# Side-chain swaps in a minibinder against a STAS/SEC14 domain protein

The target is a STAS/SEC14 domain-containing protein from a Polyangiaceae bacterium: MRTDHDTEPLIVGPHEFRFVPPNQVRFYLRDTFDGPEVEAHLQFGYKYAELCGGLVECIVDMSQFKRVTESGRQRLTRVERPYPYHGCALLGGSFPTRTIANMIIAAGRVLTPKSFSFPIKFVDTWEDAEAWFQELQAKRRA

The starting design is an 88-residue minibinder: DFEDKLKKLVDLFKNFLDQLDLDIEDAEEFVEELFSFLVDLIQNYAKQKNFDPKDKRIVKKIIRRIERIYRRIMRKIRRKKKKKKKKK

A model of the two together, with the target as the first chain:
């Protein structure tokens, strides 16, 4: 177990960011997601990816999430570095929210494929997310 | 490559709207949000590329196509809302 990693939650506006050892970040998004909050989310991911030797597993809990504001959309689409993820599981969220997220991801992959090169999957349960990460981990070892 | 990428975005928008349940309560707000996002994404992408006049014309054409699709779907949503009120 790595004892030097910060495991305490970071509260950013209505959101909660967590690092879960050995190599997972979790973003509990609530209500709206604006530009400064998106920036904080990116820096959190980069911080723990660096501490974990390059990449982390990412889970985004959308169960209480409503939308990305205009400034949030602008920050998400102005990506200067690849996201530091082995993969990103998008958990829950309403059908409209999941559909918008899917369109954002698909559009990003068309326009800036290097920034959106990691696998992404919509899941309904935490168990499905973890099973998927195990599948991805197995592919990396092969 | 550039024009083909933007045409793929138009196709993504069409496919999304074909799958959307237009009878959901907030359909108009949802479609407007997605439309605004796609326009913002295309415009920001265009700014980063320092486009020549040909590329600017392509961007305008693509945005106009997305706008036409948006207007068509919004009219359909509003017409469905009118029918529901008449049945009342």
């Amino acid at each position: 177990m790595r004892t030097d990693h910060d495991t305490e939650p970071l509260i950013v506006g209505p959101h909660e960011f967590r690092f879960v050892p050995p190599n997972q970040v979790r973003f509990y998004l609530r209500d709206t997601f604006d530009g400064p909050e998106v920036e904080a989310h990116l820096q959190f991911g980069y911080k723990y990816a660096e501490l974990c030797g390059g990449l982390v597993e990412c889970i985004v809990d959308m169960s209480q999430f409503k939308r990305v504001t205009e400034s949030g959309r602008q920050r998400l689409t102005r990506v200067e570095r690849p996201y530091p993820y082995h993969g990103c599981a998008l958990l829950g969220g309403s059908f409209p929210t999941r559909t918008i997220a899917n369109m954002i991801i698909a559009a990003g992959r068309v326009l800036t494929p290097k920034s959106f090169s990691f696998p992404i999957k919509f899941v309904d349960t935490w168990e499905d997310a973890e099973a998927w990460f195990q599948e991805l981990q197995a592919k990396r070892r092969a | 490559d550039f024009e083909d990428k933007l045409k793929k975005l138009v196709d993504l928008f069409k496919n999304f709207l074909d799958q959307l349940d237009l009878d959901i309560e907030d359909a108009e707000e949802f479609v407007e949000e997605l439309f605004s996002f796609l326009v913002d994404l295309i415009q920001n992408y265009a700014k980063q590329k320092n486009f020549d006049p040909k590329d600017k014309r392509i961007v305008k054409k693509i945005i106009r196509r997305i706008e036409r699709i948006y207007r068509r779907i919004m009219r359909k949503i509003r017409r469905k809302k009118k029918k529901k009120k008449k049945k009342k």

The site centres on a largely hydrophobic target helix carrying P96, T99, I100, M103, I104, A106, A107, V110 and L111. Beside it lies a more polar flank with R67, R73 and T77. The binder's first helix presents K5, K8, L9, L12 and F16 to the hydrophobic stretch, while its second helix, from F30 to Y45, spans both that stretch and the flank.

All structures and binding effects here are computed, so they are plausible estimates and not measurements. Each mutant is made from the baseline, the best design so far, and compared with it.

## E33->K

Predicted affinity decreases with E33->K. The glutamate, on the binder's second helix, lies against target R67 and I100, whereas lysine finds no lasting partner. A positive charge probably sits poorly beside the arginine, although the original contact is not a salt bridge.

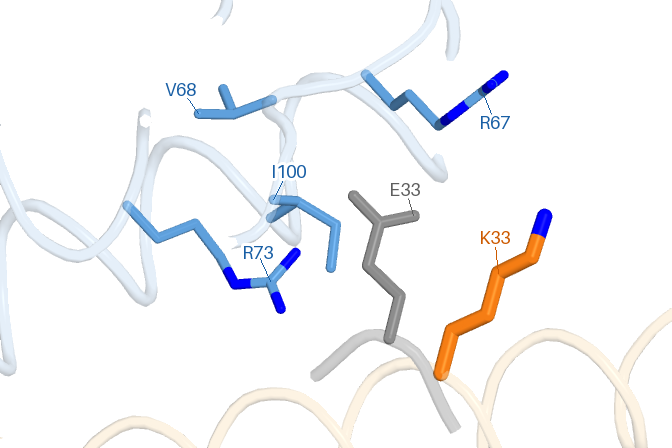
E33->K, with the old side chain in gray, the new one in orange, and target R67, V68, R73 and I100 in blue. Only one of the repeated predictions is pictured each time, with dashes for its possible hydrogen bonds; the description keeps to bonds found in a majority of the models.

## L9->R

The L9->R mutant ranks far lower. Leucine on the first helix nestles against target A107, V110 and L111, and with arginine the binder has no reliable placement. The likely cause is a long, charged side chain in a patch that offers nothing to balance it.

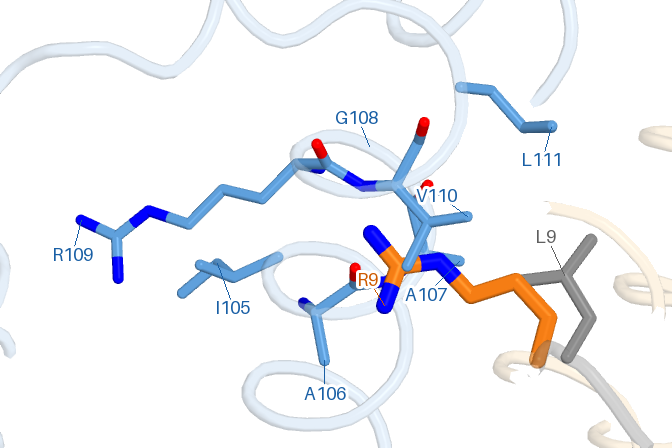
L9->R laid onto the baseline pose, near target A107, V110 and L111.

## L38->T

L38->T leaves predicted binding about the same. The smaller, more polar threonine still reaches target M103 from the second helix. Elsewhere, binder K5 gains a hydrogen bond to the backbone of target L111, and binder L41 loses target A107. The baseline keeps leucine.

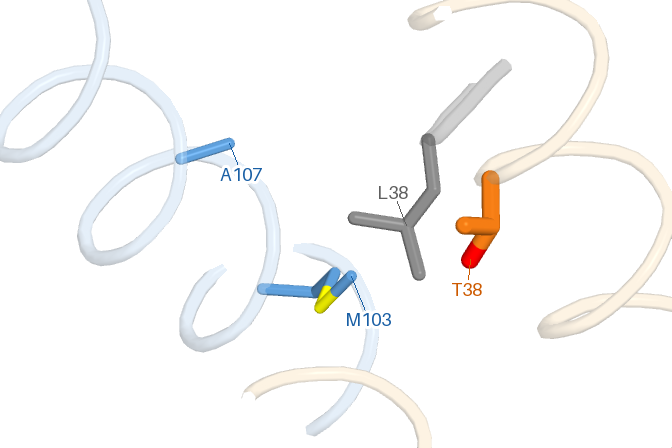
L38->T beside target M103 and A107.

## L41->E

With L41->E, the design is predicted to bind more weakly. This second-helix leucine bridges target T77, A107 and L111. Glutamate hydrogen-bonds to T77 but lets go of the other two, and the salt bridge from binder D40 to target R73 disappears. The new bond probably cannot repay the cost of bringing a charge into nonpolar surroundings.

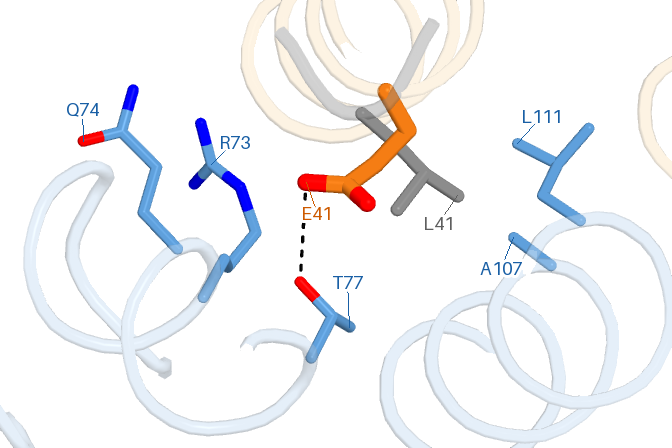
L41->E with target R73, T77, A107 and L111.

## L12->P

L12->P comes out behind in the prediction. Leucine covers target M103 and A106, while proline only grazes M103. Proline also lacks the backbone NH needed for helical hydrogen bonding, so it may distort the first helix.

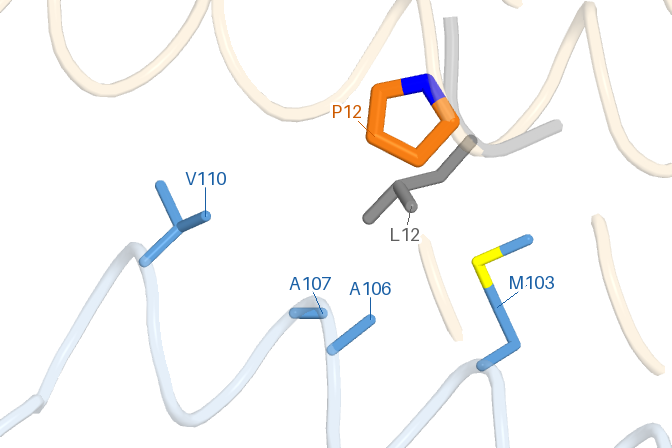
L12->P facing target M103, A106, A107 and V110.

## L38->M

The L38->M mutant ranks level with the baseline and is not kept. Methionine preserves the contact with target M103, while binder K5 gains target L111 and binder L12 gains target A107. Together with the threonine result, this suggests a fairly tolerant position.

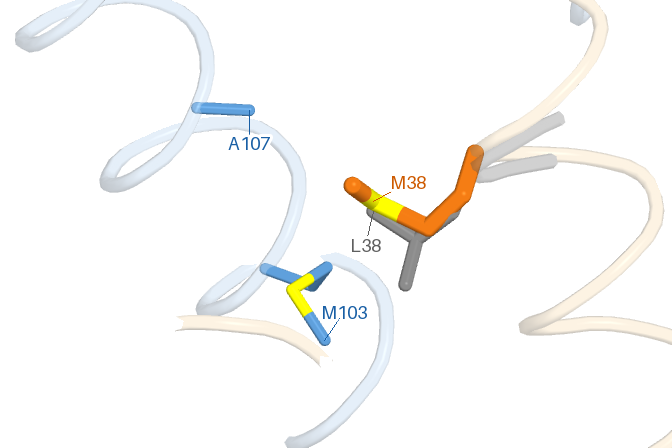
L38->M beside target M103 and A107.

## L9->W

Predicted binding is much weaker with L9->W. Tryptophan keeps target V110 but loses A107 and L111, and the binder shifts, bringing its F16 and Q19 against target F95. The ring system appears too large for the space leucine fills, so hydrophobicity alone seems insufficient here.

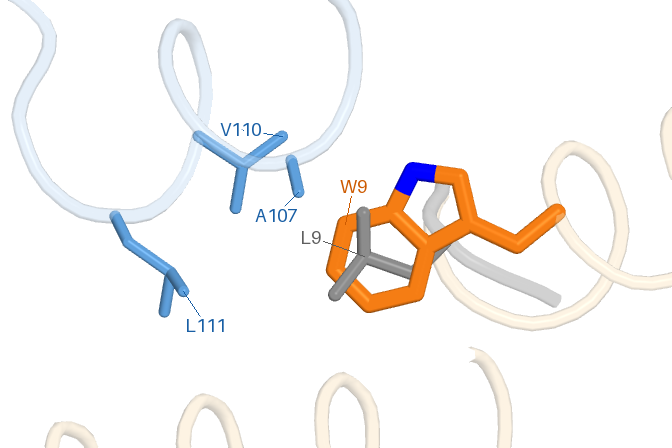
L9->W with target A107, V110 and L111.

## Y45->R

Y45->R makes little difference to predicted affinity. Like tyrosine, arginine reaches target L111 from the second helix, and it adds a hydrogen bond to that residue's backbone. Binder Q48 also bonds to the backbone of target V79, but binder L41 loses target A107 and L111. These changes may offset each other, and tyrosine stays.

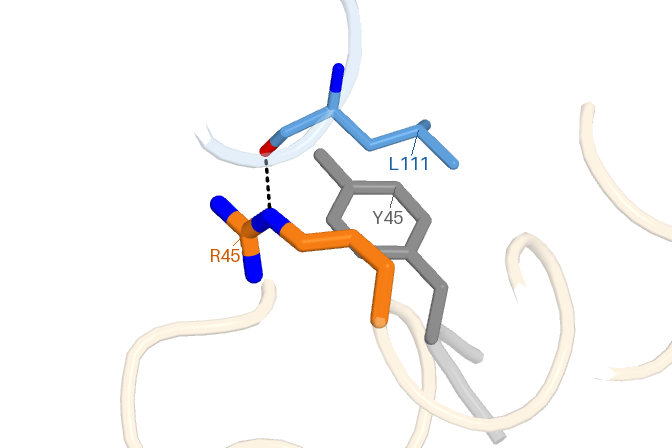
Y45->R next to target L111.

## D40->V

The ranking is essentially unchanged by D40->V, which is not carried forward. On the second helix, aspartate's salt bridge to target R73 gives way to a valine contact with target Q74. Either the bridge contributes little, as is common for exposed ion pairs, or the new contact compensates.

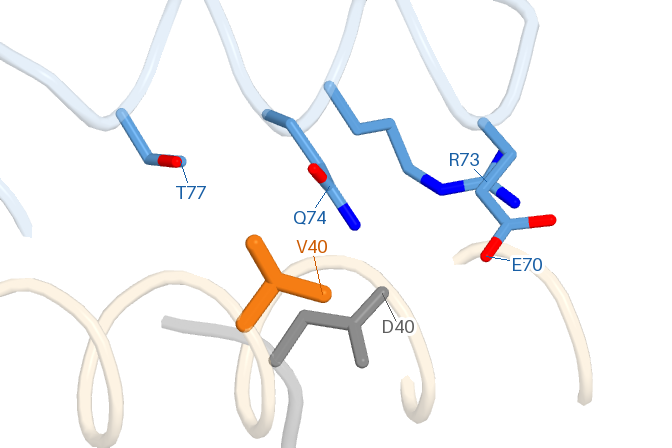
D40->V among target E70, R73, Q74 and T77.

## L9->Y

L9->Y falls far behind in the prediction. Leucine's fit against target A107, V110 and L111 is replaced by an uncertain binding arrangement, so no new contacts can be trusted. As with tryptophan, a rigid aromatic ring probably suits this patch poorly.

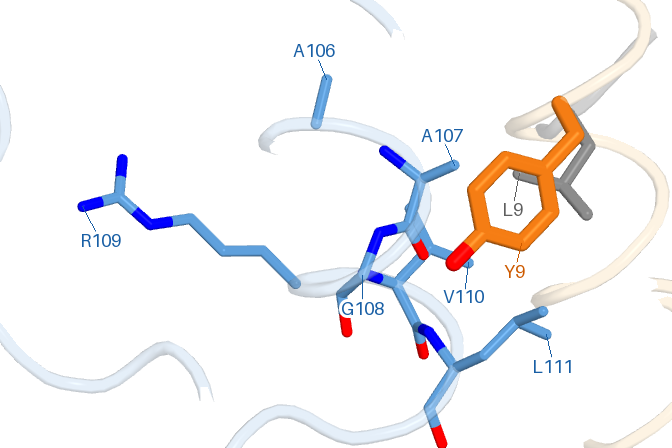
L9->Y laid onto the baseline pose, near target A107, V110 and L111.

## L9->E

Predicted affinity decreases sharply with L9->E. Once more the binder cannot be placed with confidence. Since both charges fare badly, the target's A107, V110 and L111 patch seems to need a nonpolar partner of about leucine's size.

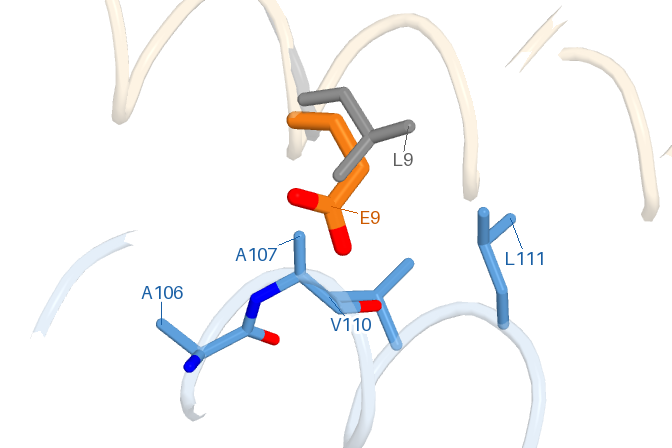
L9->E laid onto the baseline pose, with target A106, A107, V110 and L111.

## F16->H

The F16->H mutant is predicted to bind much more tightly and becomes the baseline. Phenylalanine on the first helix touches target T99 and M103. Histidine keeps both, reaches N102 and hydrogen-bonds to the backbone of M103. A smaller ring with polar nitrogens plausibly suits this partly polar spot. Contacts also form between binder L12 and target A107, binder Q19 and target F95, and binder L20 and target P96, suggesting a closer fit along the helix and the loop after it.

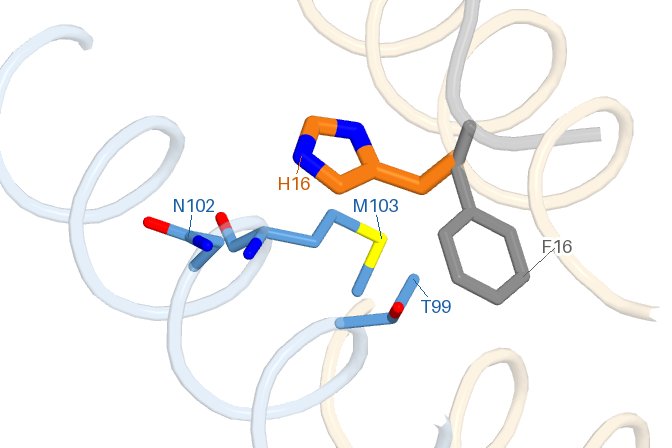
F16->H with target T99, N102 and M103.

## L20->Q

L20->Q ranks far lower than the new baseline. This loop leucine rests on target P96 and T99, and glutamine retains only T99. Binder H16 also loses its hydrogen bond, and binder Q19 leaves target F95. Leucine may therefore act as a nonpolar anchor that positions its neighbours.

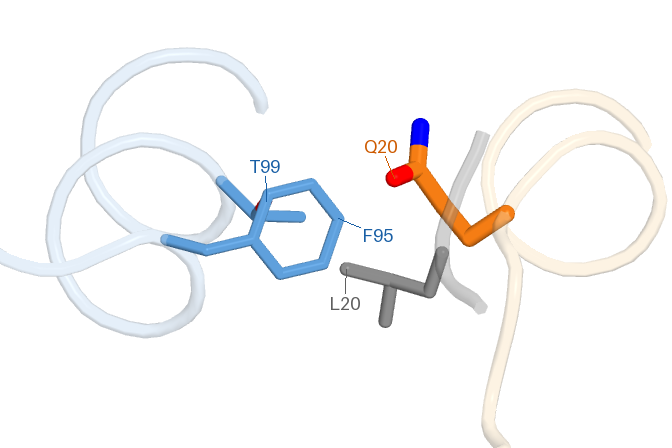
L20->Q near target F95 and T99, with the old binder laid onto the new pose.

## D26->S

Predicted binding is far weaker after D26->S. Neither residue has a persistent target contact from this loop position, yet binder L12, Q19 and L20 lose target A107, F95 and T99, respectively. Aspartate may help shape the loop between the helices, but the contacts do not establish a cause.

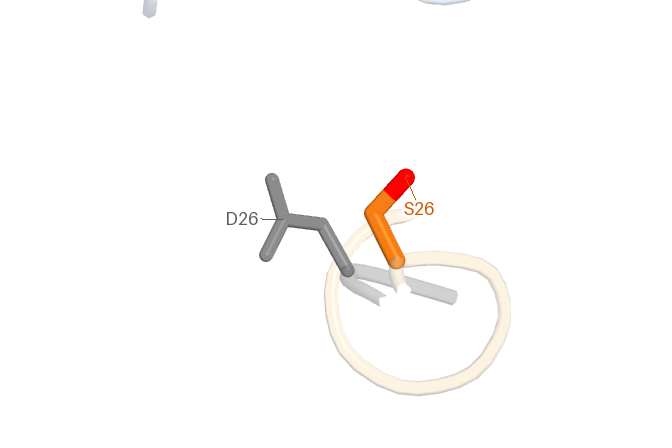
D26->S, with no target residue close enough to be drawn.

## I58->F

I58->F ranks about even with the baseline and is not kept. The position is on the third helix, where neither side chain engages the target. Binder L41 trades target A107 and L111 for I104, and binder Y45 loses target T112, with no evident net cost.

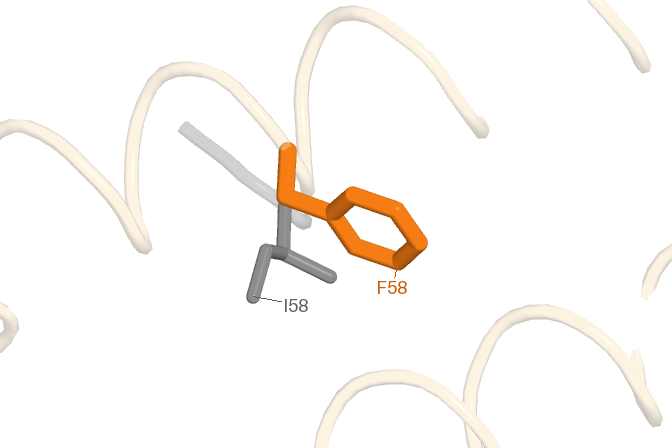
I58->F, with no target residue near enough to show.

## L12->I

Predicted affinity increases with L12->I, which joins H16 in the baseline. Leucine touches target A106 and A107. Isoleucine keeps only A106, while binder K8 regains target V110. The branched side chain may seat the first helix a little differently, though the contacts do not clearly explain the gain.

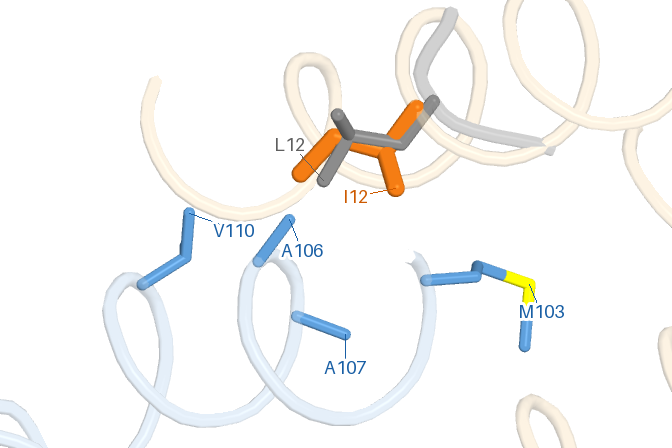
L12->I facing target M103, A106, A107 and V110.

## L41->F

L41->F leaves predicted affinity roughly where it is, so leucine stays. Phenylalanine retains target T77, A107 and L111 and extends to V79, G108 and F116. Binder E29 gains a salt bridge to target R67 and binder K5 a hydrogen bond to the backbone of target V110, while binder N44 loses its bond to the backbone of target T77. There appears to be room for a ring, but wider contact does not raise the rank.

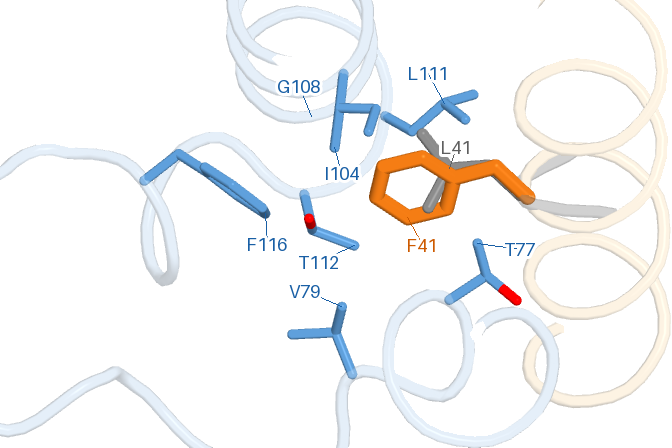
L41->F among target T77, V79, G108, L111 and F116.

## Y45->F

The Y45->F mutant is predicted to bind much more weakly. Without its hydroxyl, the ring keeps target L111 but loses T112. Farther away, binder L20 leaves target P96 and T99, and binder D40 leaves target T77. Losing T112 is unlikely to be the whole cause, since I58->F loses it harmlessly. Arginine's neutral result on the earlier baseline hints that a polar tip matters here.

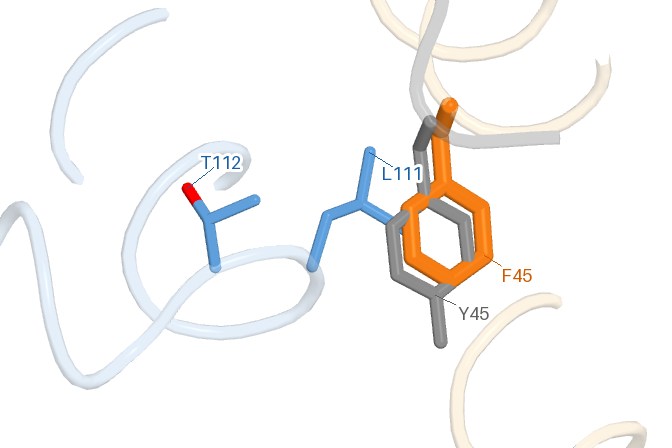
Y45->F next to target L111 and T112.

## F30->L

F30->L ranks lower. Phenylalanine, early in the second helix, meets target P96, while leucine also reaches T99 and I100. However, binder H16 loses target T99, and binder L20 moves from target P96 and T99 to F95. Disturbing these neighbours probably costs more than the added contacts return.

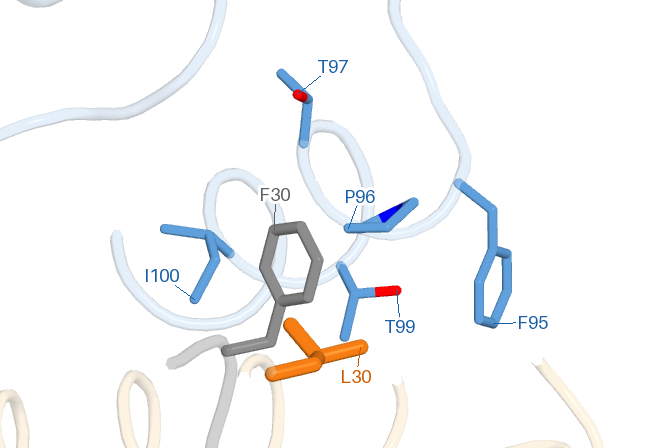
F30->L with target F95, P96, T99 and I100.

## The design with F16->H and L12->I

The best design carries F16->H and L12->I, ranks far higher than the start, and has a confidently predicted interface.

Its sequence is: DFEDKLKKLVDIFKNHLDQLDLDIEDAEEFVEELFSFLVDLIQNYAKQKNFDPKDKRIVKKIIRRIERIYRRIMRKIRRKKKKKKKKK

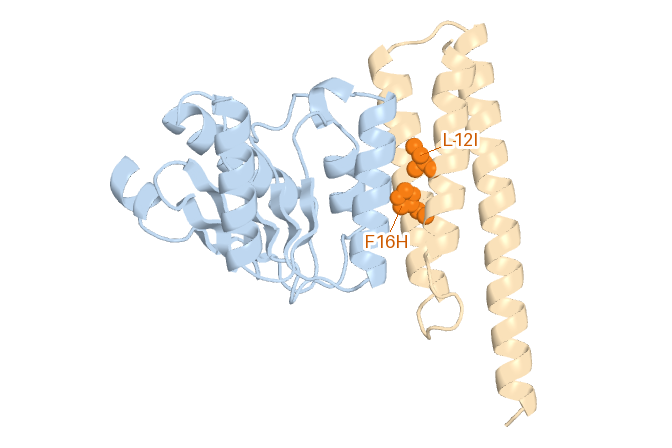
The final complex, with the target in pale blue, the binder in pale orange, and the side chains from F16->H and L12->I as orange spheres.

## What this target wants from a binder

The predictions favor two helices that cover the target's hydrophobic stretch with well-fitted nonpolar side chains and put polar groups at its edges. On the binder's first helix, that means leucine at 9 against target A107, V110 and L111, isoleucine at 12 over target A106, and histidine at 16 bonding to the backbone of target M103. In the binder's loop, they favor keeping L20 and D26. Every mutant that pulls L20 off target P96 or T99 ranks lower.

On the second helix, the predictions favor phenylalanine at 30, glutamate over lysine at 33, leucine or phenylalanine at 41, and a polar-tipped residue such as tyrosine at 45. Binder F37 lies broadly across both parts of the site, and binder N44 and Q48 hydrogen-bond to target T77 and V79, though none of these is tested by a swap. Binder positions 38, 40 and 58 tolerate the swaps tried.

The predictions argue against charged or aromatic residues at binder position 9, proline at 12, glutamine at 20, serine at 26, a negative charge at 41, and a bare phenyl ring at 45.